# Reading an antibody interface on a HEPN domain

The target was a HEPN domain-containing protein from the Patescibacteria group. The site spanned helical residues, including V64, Y89, F90 and R93, and loop residues, including I59, F61, Y94 and D96. Every structure here was modeled, so each effect on binding is a prediction and not a measurement.

Target sequence: MPYKDKSADWLFFAESDLKTAKAAFKEKIYHIVCFHCHQTMEKSFKAVLARHQRQIPKIHFLAVLFASIVPLEKPKLPEEEVLFMDRFYFPTRYPDTLPGSLPEGLPDKADAAKALEIAEKTLALIKNLLAKKKL

Starting antibody Fv: VH: EVQLVESGGGLVQPGGSLRLSCAASGFTISSHRMHWVRQAPGKGLEWVGAIGAYNGDTNYADSVKGRFTISADTSKNTAYLQMNSLRAEDTAVYYCAREGFRNSALYFDYWGQGTLVTVSS VL: DIQMTQSPSSLSASVGDRVTITCRASQVIARILAWYQQKPGKAPKLLIYAASSLQSGVPSRFSGSGSGTDFTLTISSLQPEDFATYYCQQLVNEPATFGQGTKVEIK

Structure prediction before any mutation:
């Protein structure tokens, strides 16, 4: 079977999450901002895996996804920012908890602003990397 | 102060059933994913399954899927492992373990003492 | 499923020796790896989480390293209470999987 490149689909959903995060920021719902920023990065990384014909793992850990894409595209993204965003993964295992919450409570405006900055930068970086190469 | 206490192990014939309990104290199980891990005599550790006690979400190892059921009663702060259609290879010490999350990693931070299940004619 | 391959299966050592145990994952798990110590008749006890983070109450002679697929547990100066079986474990996704174990015995 010929390979089908699904990276554009992943990037479309990543963009949708980023738009949702920005809307939530305007509404001051900071845990929702953080959740959708995490999802933006997750889908951005999965887009890289899809471009390189890799199986898309059922994994929400950004650290694992990032480690998997570094050999493929070498994105200039500090690991510290990936680990910061991974903090918001916890609620995905507990669907009745607040998305984007932390064990010690809800993220504040500063957390949400940092999450938005990282998510927006990451999506832009990945879109540029994938636009330069076609398989 | 975090403690997990398994109970309900014993001798059972092949094809039989047994229900294990994991009573938790020092934390609320509804905040955690609880796991069952077993160890056959002289062998290594084998994951059996898990439950998100908050929402009832479960997952099982292929070797037990369809025969074992994990449940939780948050009012009793207790997880359960219902074992049906038991086989000799299910003979093991059964541990419950609490899932921890720190530094972007998952692991089992607290384990119970284990309860022995022997499946023998 | 992610397979964890641990080596050696056993080793003999003397008190004071430096001991190294290795663990390899069949696919990238980043730093999502734990090490457990188990003494006969006892439950496993968490030593190290996130590949290199020492659990509270664990002596500093224990250390972990690695990221990706290759990981190491080191005991810098083996003590009498360290004779046990050691397991590595991943929980990137379920099923959680463990290495086969390494039994550390008195020489």
């Amino acid at each position: 079977m010929p390979y089908k490149d699904k990276s554009a689909d992943w990037l479309f959903f990543a963009e949708s999450d980023l738009k949702t995060a920005k809307a939530a920021f305007k509404e001051k719902i900071y845990h929702i901002v953080c959740f959708h920023c995490h999802q933006t990065m997750e889908k951005s990384f999965k887009a890289v895996l899809a471009r390189h014909q890799r199986q898309i793992p059922k994994i929400h850990f950004l650290a694992v996804l990032f480690a998997s894409i570094v050999p493929l595209e070498k994105p200039k993204l500090p690991e510290e920012e990936v680990l910061f965003m991974d903090r918001f993964y916890f609620p995905t295992r507990y669907p009745d908890t607040l998305p984007g919450s932390l064990p010690e409570g809800l993220p504040d405006k500063a957390d949400a602003a940092k999450a938005l900055e990282i998510a927006e930068k990451t999506l832009a970086l990945i879109k540029n990397l994938l636009a330069k190469k076609k398989l | 102060e975090v403690q997990l206490v398994e109970s309900g192990g014993g001798l059972v014939q092949p094809g039989g059933s047994l229900r294990l309990s994991c009573a938790a104290s020092g934390f609320t199980i509804s905040s955690h994913r609880m796991h069952w891990v077993r160890q056959a005599p002289g062998k290594g550790l084998e994951w059996v399954g898990a439950i998100g006690a908050y929402n009832g979400d479960t997952n099982y190892a292929d070797s037990v899927k369809g025969r074992f059921t994990i449940s939780a009663d948050t009012s009793k702060n207790t997880a359960y492992l219902q074992m049906n259609s038991l086989r000799a290879e299910d003979t093991a010490v059964y541990y419950c373990a609490r899932e921890g999350f720190r530094n972007s990693a998952l692991y089992f931070d607290y384990w119970g003492q284990g309860t022995l299940v022997t499946v023998s004619s | 499923d992610i397979q964890m391959t641990q080596s050696p299966s056993s080793l003999s050592a003397s008190v004071g020796d430096r001991v190294t145990i290795t663990c390899r994952a069949s696919q990238v798990i980043a730093r999502i790896l734990a090490w457990y110590q188990q003494k006969p008749g006892k439950a496993p006890k968490l030593l190290i989480y996130a590949a290199s983070s020492l659990q509270s109450g664990v002596p500093s002679r224990f250390s972990g390293s690695g990221s990706g697929t290759d990981f190491t547990l080191t005991i810098s100066s083996l003590q009498p209470e360290d004779f046990a079986t050691y397991y590595c474990q991943q929980l990137v996704n379920e099923p959680a999987t463990f290495g086969q174990g390494t039994k550390v015995e008195i020489k």

H: and L: mark the antibody's heavy and light chains, each numbered sequentially; residues without a prefix belong to the target. Each trial was built on, and compared with, the best design so far, called the template.

## The light chain and CDR-H3

Trial 1 combined L:I32V/L:V92L/L:N93F. L:I32 had rested against F61 and V64, L:V92 against I59 and V64, and L:N93 had grazed K58 and I59. The variant ranked far worse, with no reliable binding pose. Resizing neighboring side chains may have spoiled the fit around V64.

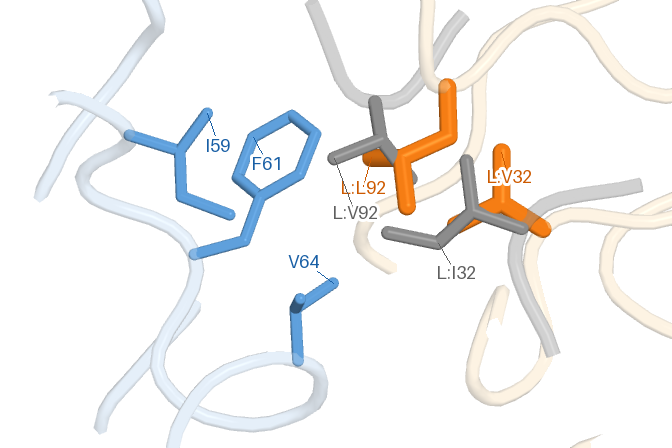
L:V92L and L:I32V near I59, F61 and V64, with old side chains gray, new ones orange and target residues blue. Only one of the repeated predictions is pictured each time, with dashes for its possible hydrogen bonds; the text counts only contacts that most of the models share.

Trial 2 made H:F101M/H:S104K/L:I29V. H:F101 had nestled among F61, Y89 and F90, H:S104 lay against D86, and L:I29 brushed V64. Predicted affinity fell sharply, and the model could not place the antibody confidently. Losing a ring from that aromatic cluster was one plausible cause.

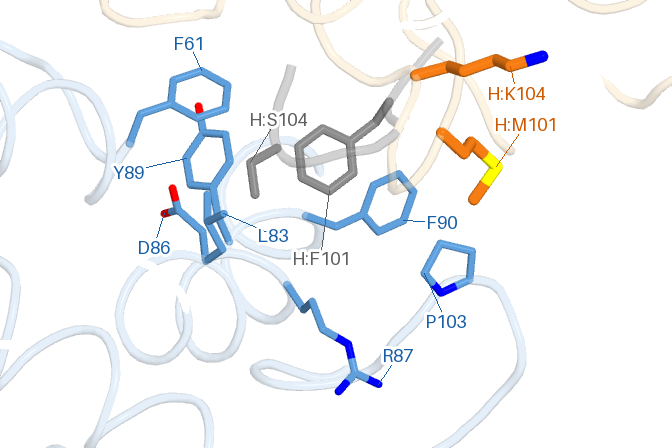
H:F101M and H:S104K, overlaid on the template's pose, near F61, D86, Y89 and F90.

In trial 3, H:S104Y/L:R31Q/L:N93F replaced the serine beside D86, an arginine salt-bridged to E79, and the asparagine near K58. The result was far inferior by the score. No dependable pose emerged to separate the possible costs of added bulk and a lost charge pair.

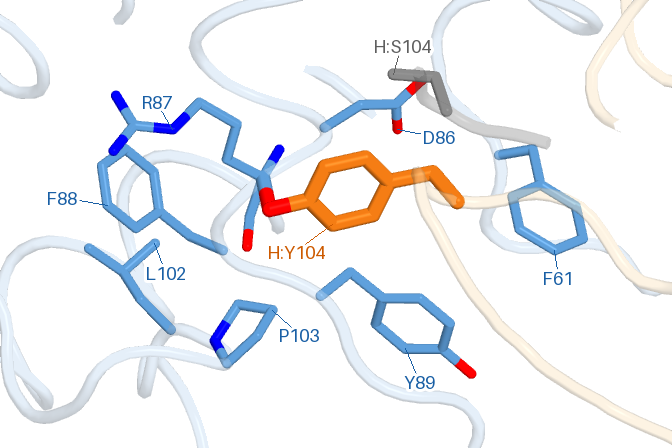
H:S104Y near D86, R87 and Y89.

## Around R93 and the Y94–D96 loop

Trial 4 paired H:G52Y/L:I32L. The CDR-H2 glycine had no steady contact, while the CDR-L1 isoleucine touched F61 and V64. Predicted affinity increased, and this became the template. H:Y52 lay against Y94 and P95 and hydrogen-bonded to D96; L:L32 kept F61, though H:F101 lost its contact there. Filling unused space with a ring and a hydroxyl probably helped, but neither change was tested alone.

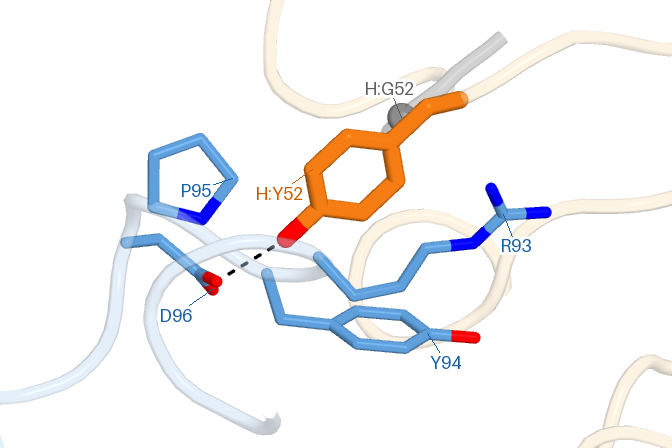
H:G52Y beside R93, Y94, P95 and D96.

Next, trial 5 introduced H:R33W/L:L91F/L:E94D. H:R33 had made a backbone hydrogen bond to Y94 but sat near the like-charged R93. L:L91 skimmed F61 and R93, and L:E94 formed a salt bridge with R93. The design ranked better, and all three changes were carried forward.

H:W33 leaned on R93 and Y94 and hydrogen-bonded to the R93 backbone. L:D94 preserved the salt bridge, while L:F91 made only light contact. Elsewhere, H:F101 regained F61 and L:N93 bonded to the K58 backbone. Trading charge repulsion for an aromatic face likely contributed.

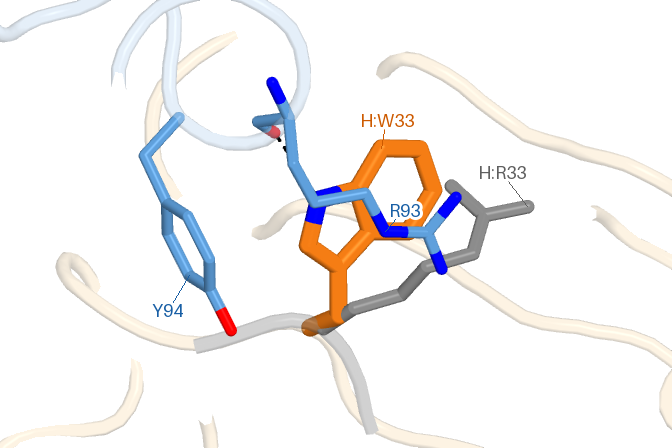
H:R33W next to R93 and Y94.

Trial 6 tested L:V28G/L:I29Y/L:D94S, altering a valine against A67, an isoleucine just reaching V64, and the aspartate paired with R93. It ranked worse. The glycine scarcely met A67, the tyrosine only grazed V64, A67 and E79, and the serine found no steady partner. Contacts from H:F101 to F61, L:A30 to V64 and L:V92 to I59 also disappeared. The tyrosine apparently could not repay the lost packing and salt bridge.

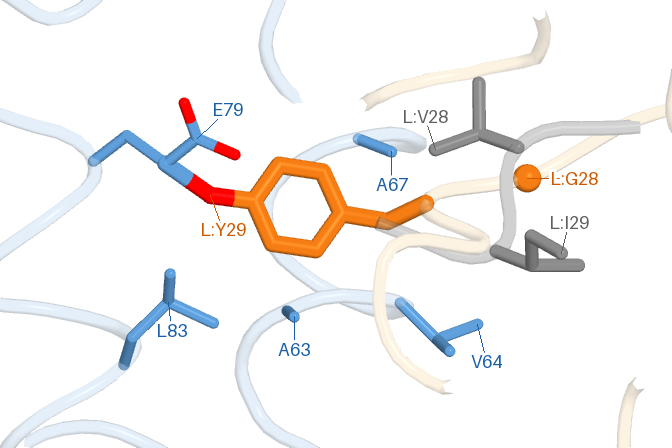
L:I29Y and L:V28G near V64, A67 and E79, with the old binder overlaid on the new pose.

Trial 7, H:W33R/H:Y52E, replaced both rings facing the stretch from R93 to D96, each of which had supplied packing and a hydrogen bond. Predicted affinity dropped steeply, and the pose became uncertain. Arginine near R93 and glutamate near D96 would each face a like charge, a likely penalty.

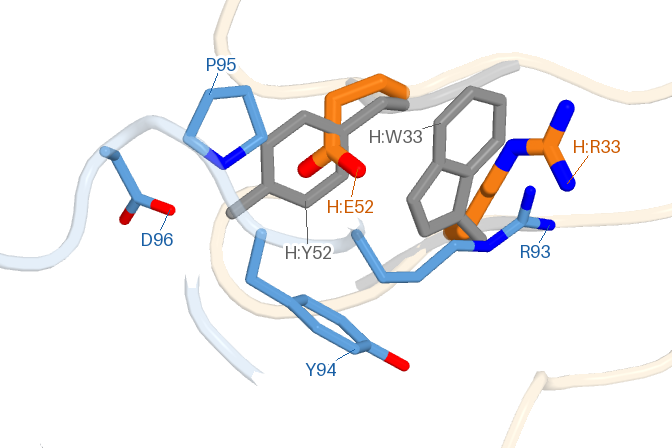
H:Y52E and H:W33R, overlaid on the template's pose, beside R93, Y94, P95 and D96.

With H:W33R/L:F91L, trial 8 restored the starting residues in place of the tryptophan on R93 and Y94 and the phenylalanine skimming F61 and R93. By the score it was far inferior. H:R33 still touched R93 and Y94 but brought back the like-charge encounter, and L:L91 remained peripheral. The L:D94 salt bridge and the L:N93 bond to K58 vanished. This suggested that R93 was poorly served by a positive neighbor, although the leucine may have shared the blame.

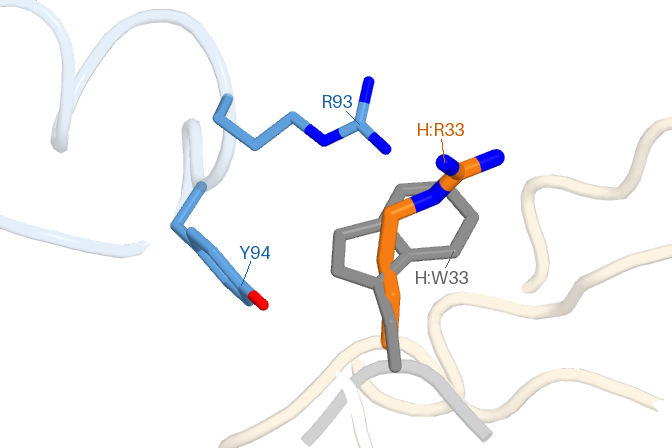
H:W33R facing R93 and Y94.

## The surface from I59 to A67

Trial 9 made a single change, L:V92Y, to the CDR-L3 valine lying on I59 and V64. It ranked far worse and yielded no trustworthy pose. The spot probably had room only for a compact side chain, which would also fit the result with leucine in trial 1.

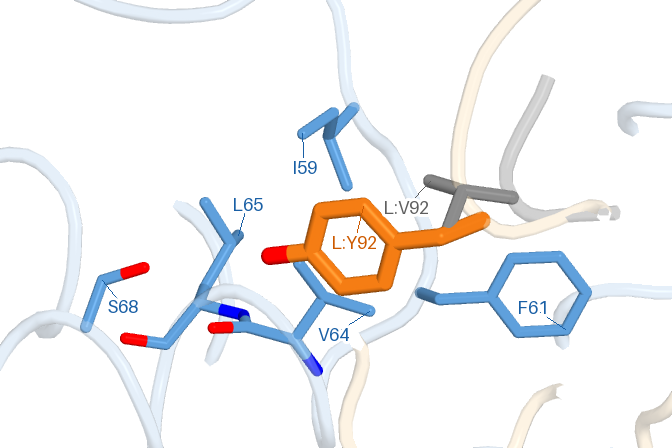
L:V92Y, overlaid on the template's pose, near I59, F61 and V64.

Trial 10 applied L:V28F/L:R31V to CDR-L1, where the valine touched A67 and the arginine now lay along L83. Predicted affinity decreased. L:F28 still contacted only A67, and L:V31 hardly reached L83. L:A30 lost V64, and L:N93 lost its bond to K58. The larger ring seemed to add little, while the shorter side chain gave up arginine's reach.

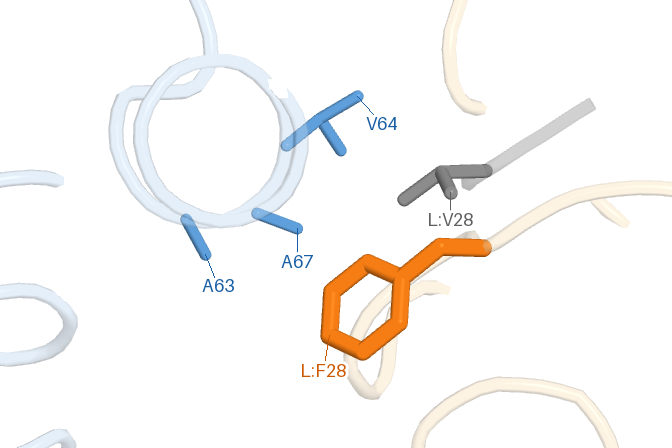
L:V28F beside A63, V64 and A67.

## CDR-H3 and its aromatic neighbors

Trial 11 changed only H:F101S, at the ring surrounded by F61, Y89, F90 and P103. The loss in predicted affinity was large, with no convincing pose. A small polar serine presumably left this hydrophobic pocket unfilled.

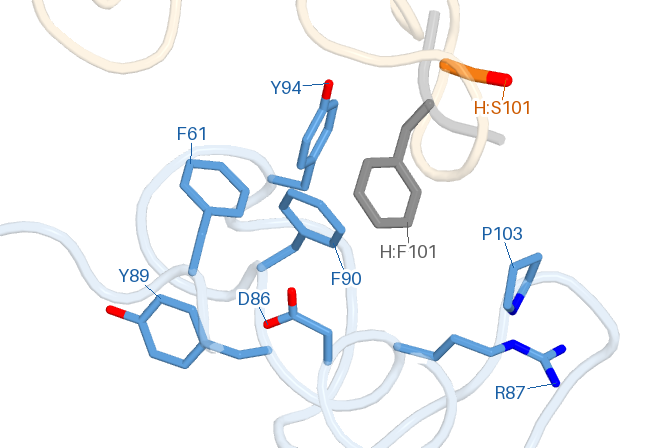
H:F101S among F61, Y89, F90 and P103.

Trial 12 tried H:F101L/L:L32I, changing the same ring along with the leucine that, in this template, touched F61 and V64. The pair ranked far worse, and its placement was unreliable. Hydrophobicity alone may not have sufficed at H:101, though the light-chain change clouded that reading.

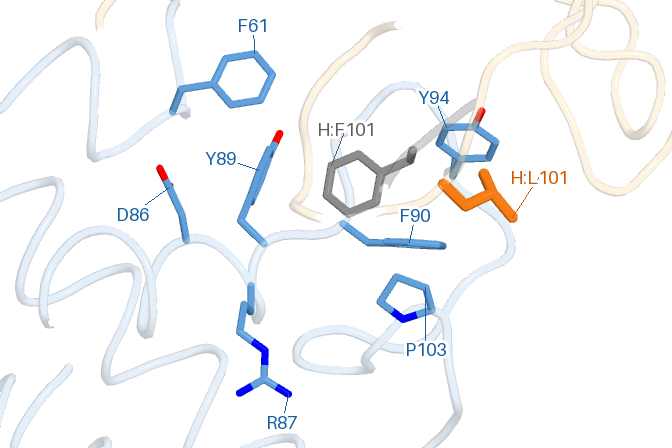
H:F101L near F61, Y89, F90 and P103.

In trial 13, H:G100V added a side chain to a glycine that had only brushed Y94. The variant was superior by the score and became the template. The valine itself still made little contact with Y94, but H:S104 gained a hydrogen bond to the L83 backbone and H:L106 settled against Y89. The benefit was probably indirect: valine allows fewer backbone shapes than glycine and may have steadied CDR-H3.

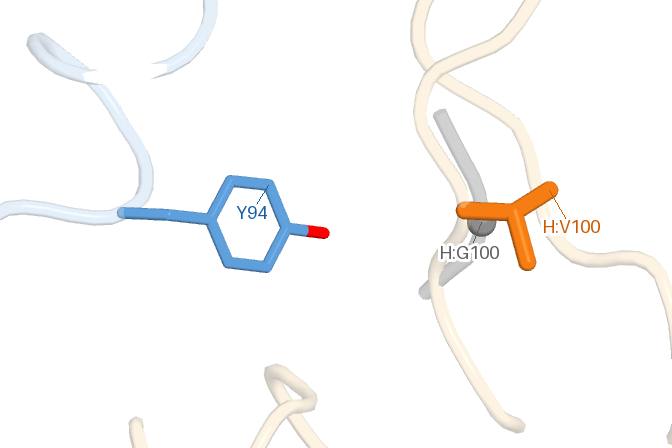
H:G100V near Y94.

## The partners of R93 and Y94

Trial 14 combined H:W33Y/L:I29L/L:D94T. The tryptophan had covered R93 and Y94 and bonded to the R93 backbone, the isoleucine grazed V64, and the aspartate paired with R93. This design ranked worse.

H:Y33 kept the packing without the hydrogen bond, L:L29 stayed marginal, and L:T94 had no stable contact. H:F101 picked up Y94 and L:L32 picked up V64, but packing was lost from H:E99 to R93, H:F101 to P103 and H:L106 to Y89. The missing polar interactions with R93 likely mattered.

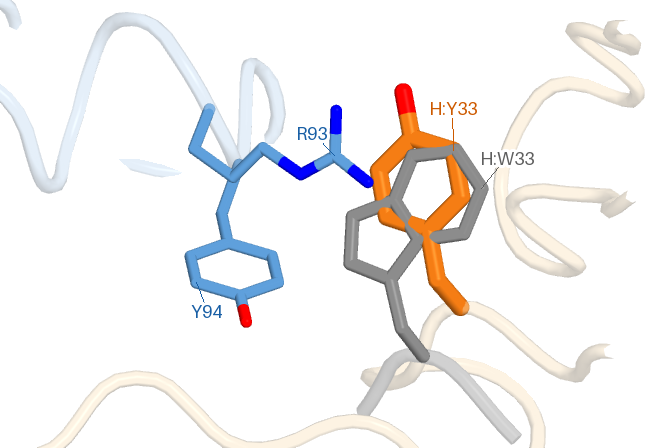
H:W33Y against R93 and Y94.

Trial 15 made H:E99A/H:F101L/L:D94Y. Both acids had formed salt bridges with R93, H:E99 had also hydrogen-bonded to Y94, and H:F101 had filled the aromatic pocket. Predicted affinity decreased greatly, and no pose could be trusted. Removing both of R93's charge partners along with the ring offered several possible causes.

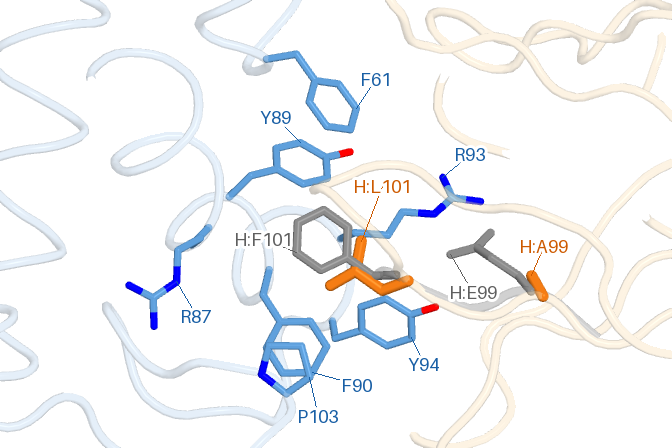
H:F101L and H:E99A, overlaid on the template's pose, near F61, Y89, F90, R93 and Y94.

Trial 16 joined H:V100Y/H:F101L, replacing the valine at the edge of Y94 and the ring among F61, Y89, F90 and P103. It proved far inferior by the score. H:Y100 still only grazed Y94, while H:L101 touched F61, Y89, F90 and Y94 but not P103. H:S104 lost its bonds to the L83 and R87 backbones, and H:E99 no longer lay against R93. Either change might have distorted the loop.

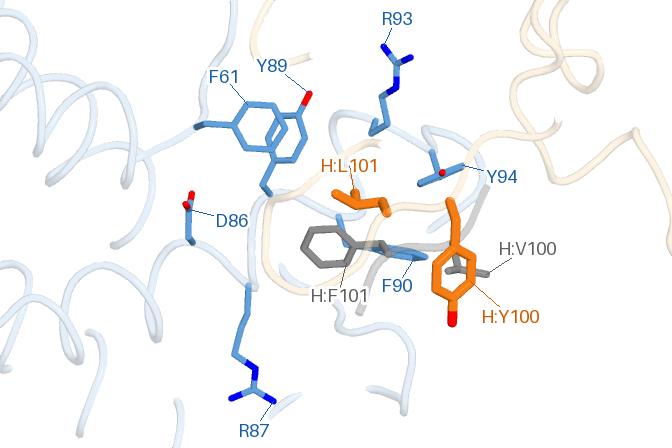
H:F101L and H:V100Y near F61, Y89, F90 and Y94.

## The whole interface

The best design came from trial 13 and carried H:R33W/H:G52Y/H:G100V/L:I32L/L:L91F/L:E94D. It ranked far better than the start, with a confidently predicted interface.

Final antibody Fv: VH: EVQLVESGGGLVQPGGSLRLSCAASGFTISSHWMHWVRQAPGKGLEWVGAIYAYNGDTNYADSVKGRFTISADTSKNTAYLQMNSLRAEDTAVYYCAREVFRNSALYFDYWGQGTLVTVSS VL: DIQMTQSPSSLSASVGDRVTITCRASQVIARLLAWYQQKPGKAPKLLIYAASSLQSGVPSRFSGSGSGTDFTLTISSLQPEDFATYYCQQFVNDPATFGQGTKVEIK

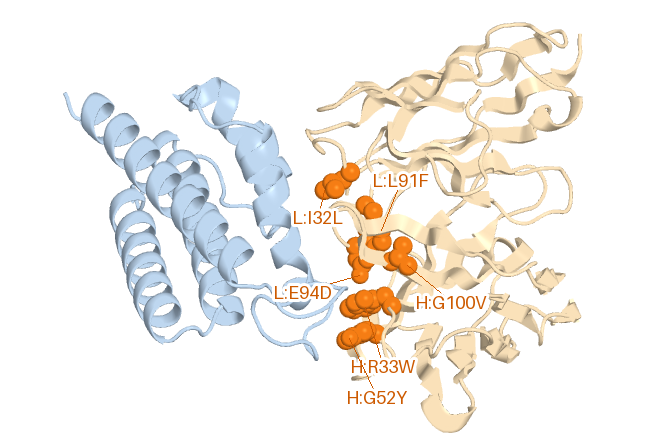
The final complex, with the target pale blue, the binder pale orange and side chains that differ from the start as orange spheres.

The predictions favored phenylalanine at H:101, among F61, Y89, F90 and P103; every variant without it ranked far worse. Around R93 they favored acids at H:99 and L:94 and tryptophan at H:33. Tyrosine at H:52 suited Y94, P95 and D96, although these preferences around R93 and the loop rested on combined changes.

Valine at H:100 appeared to support the loop, where the small H:S104 bonded to the target's backbone and H:L106 met F61, Y89 and R93. On the light chain, modest aliphatic side chains at L:28, L:30, L:32 and L:92 covered the surface from I59 to A67.

By these predictions, a binder should avoid bulk at L:92, loss of the ring at H:101, removal of R93's acidic partners, and like charges facing R93 or D96.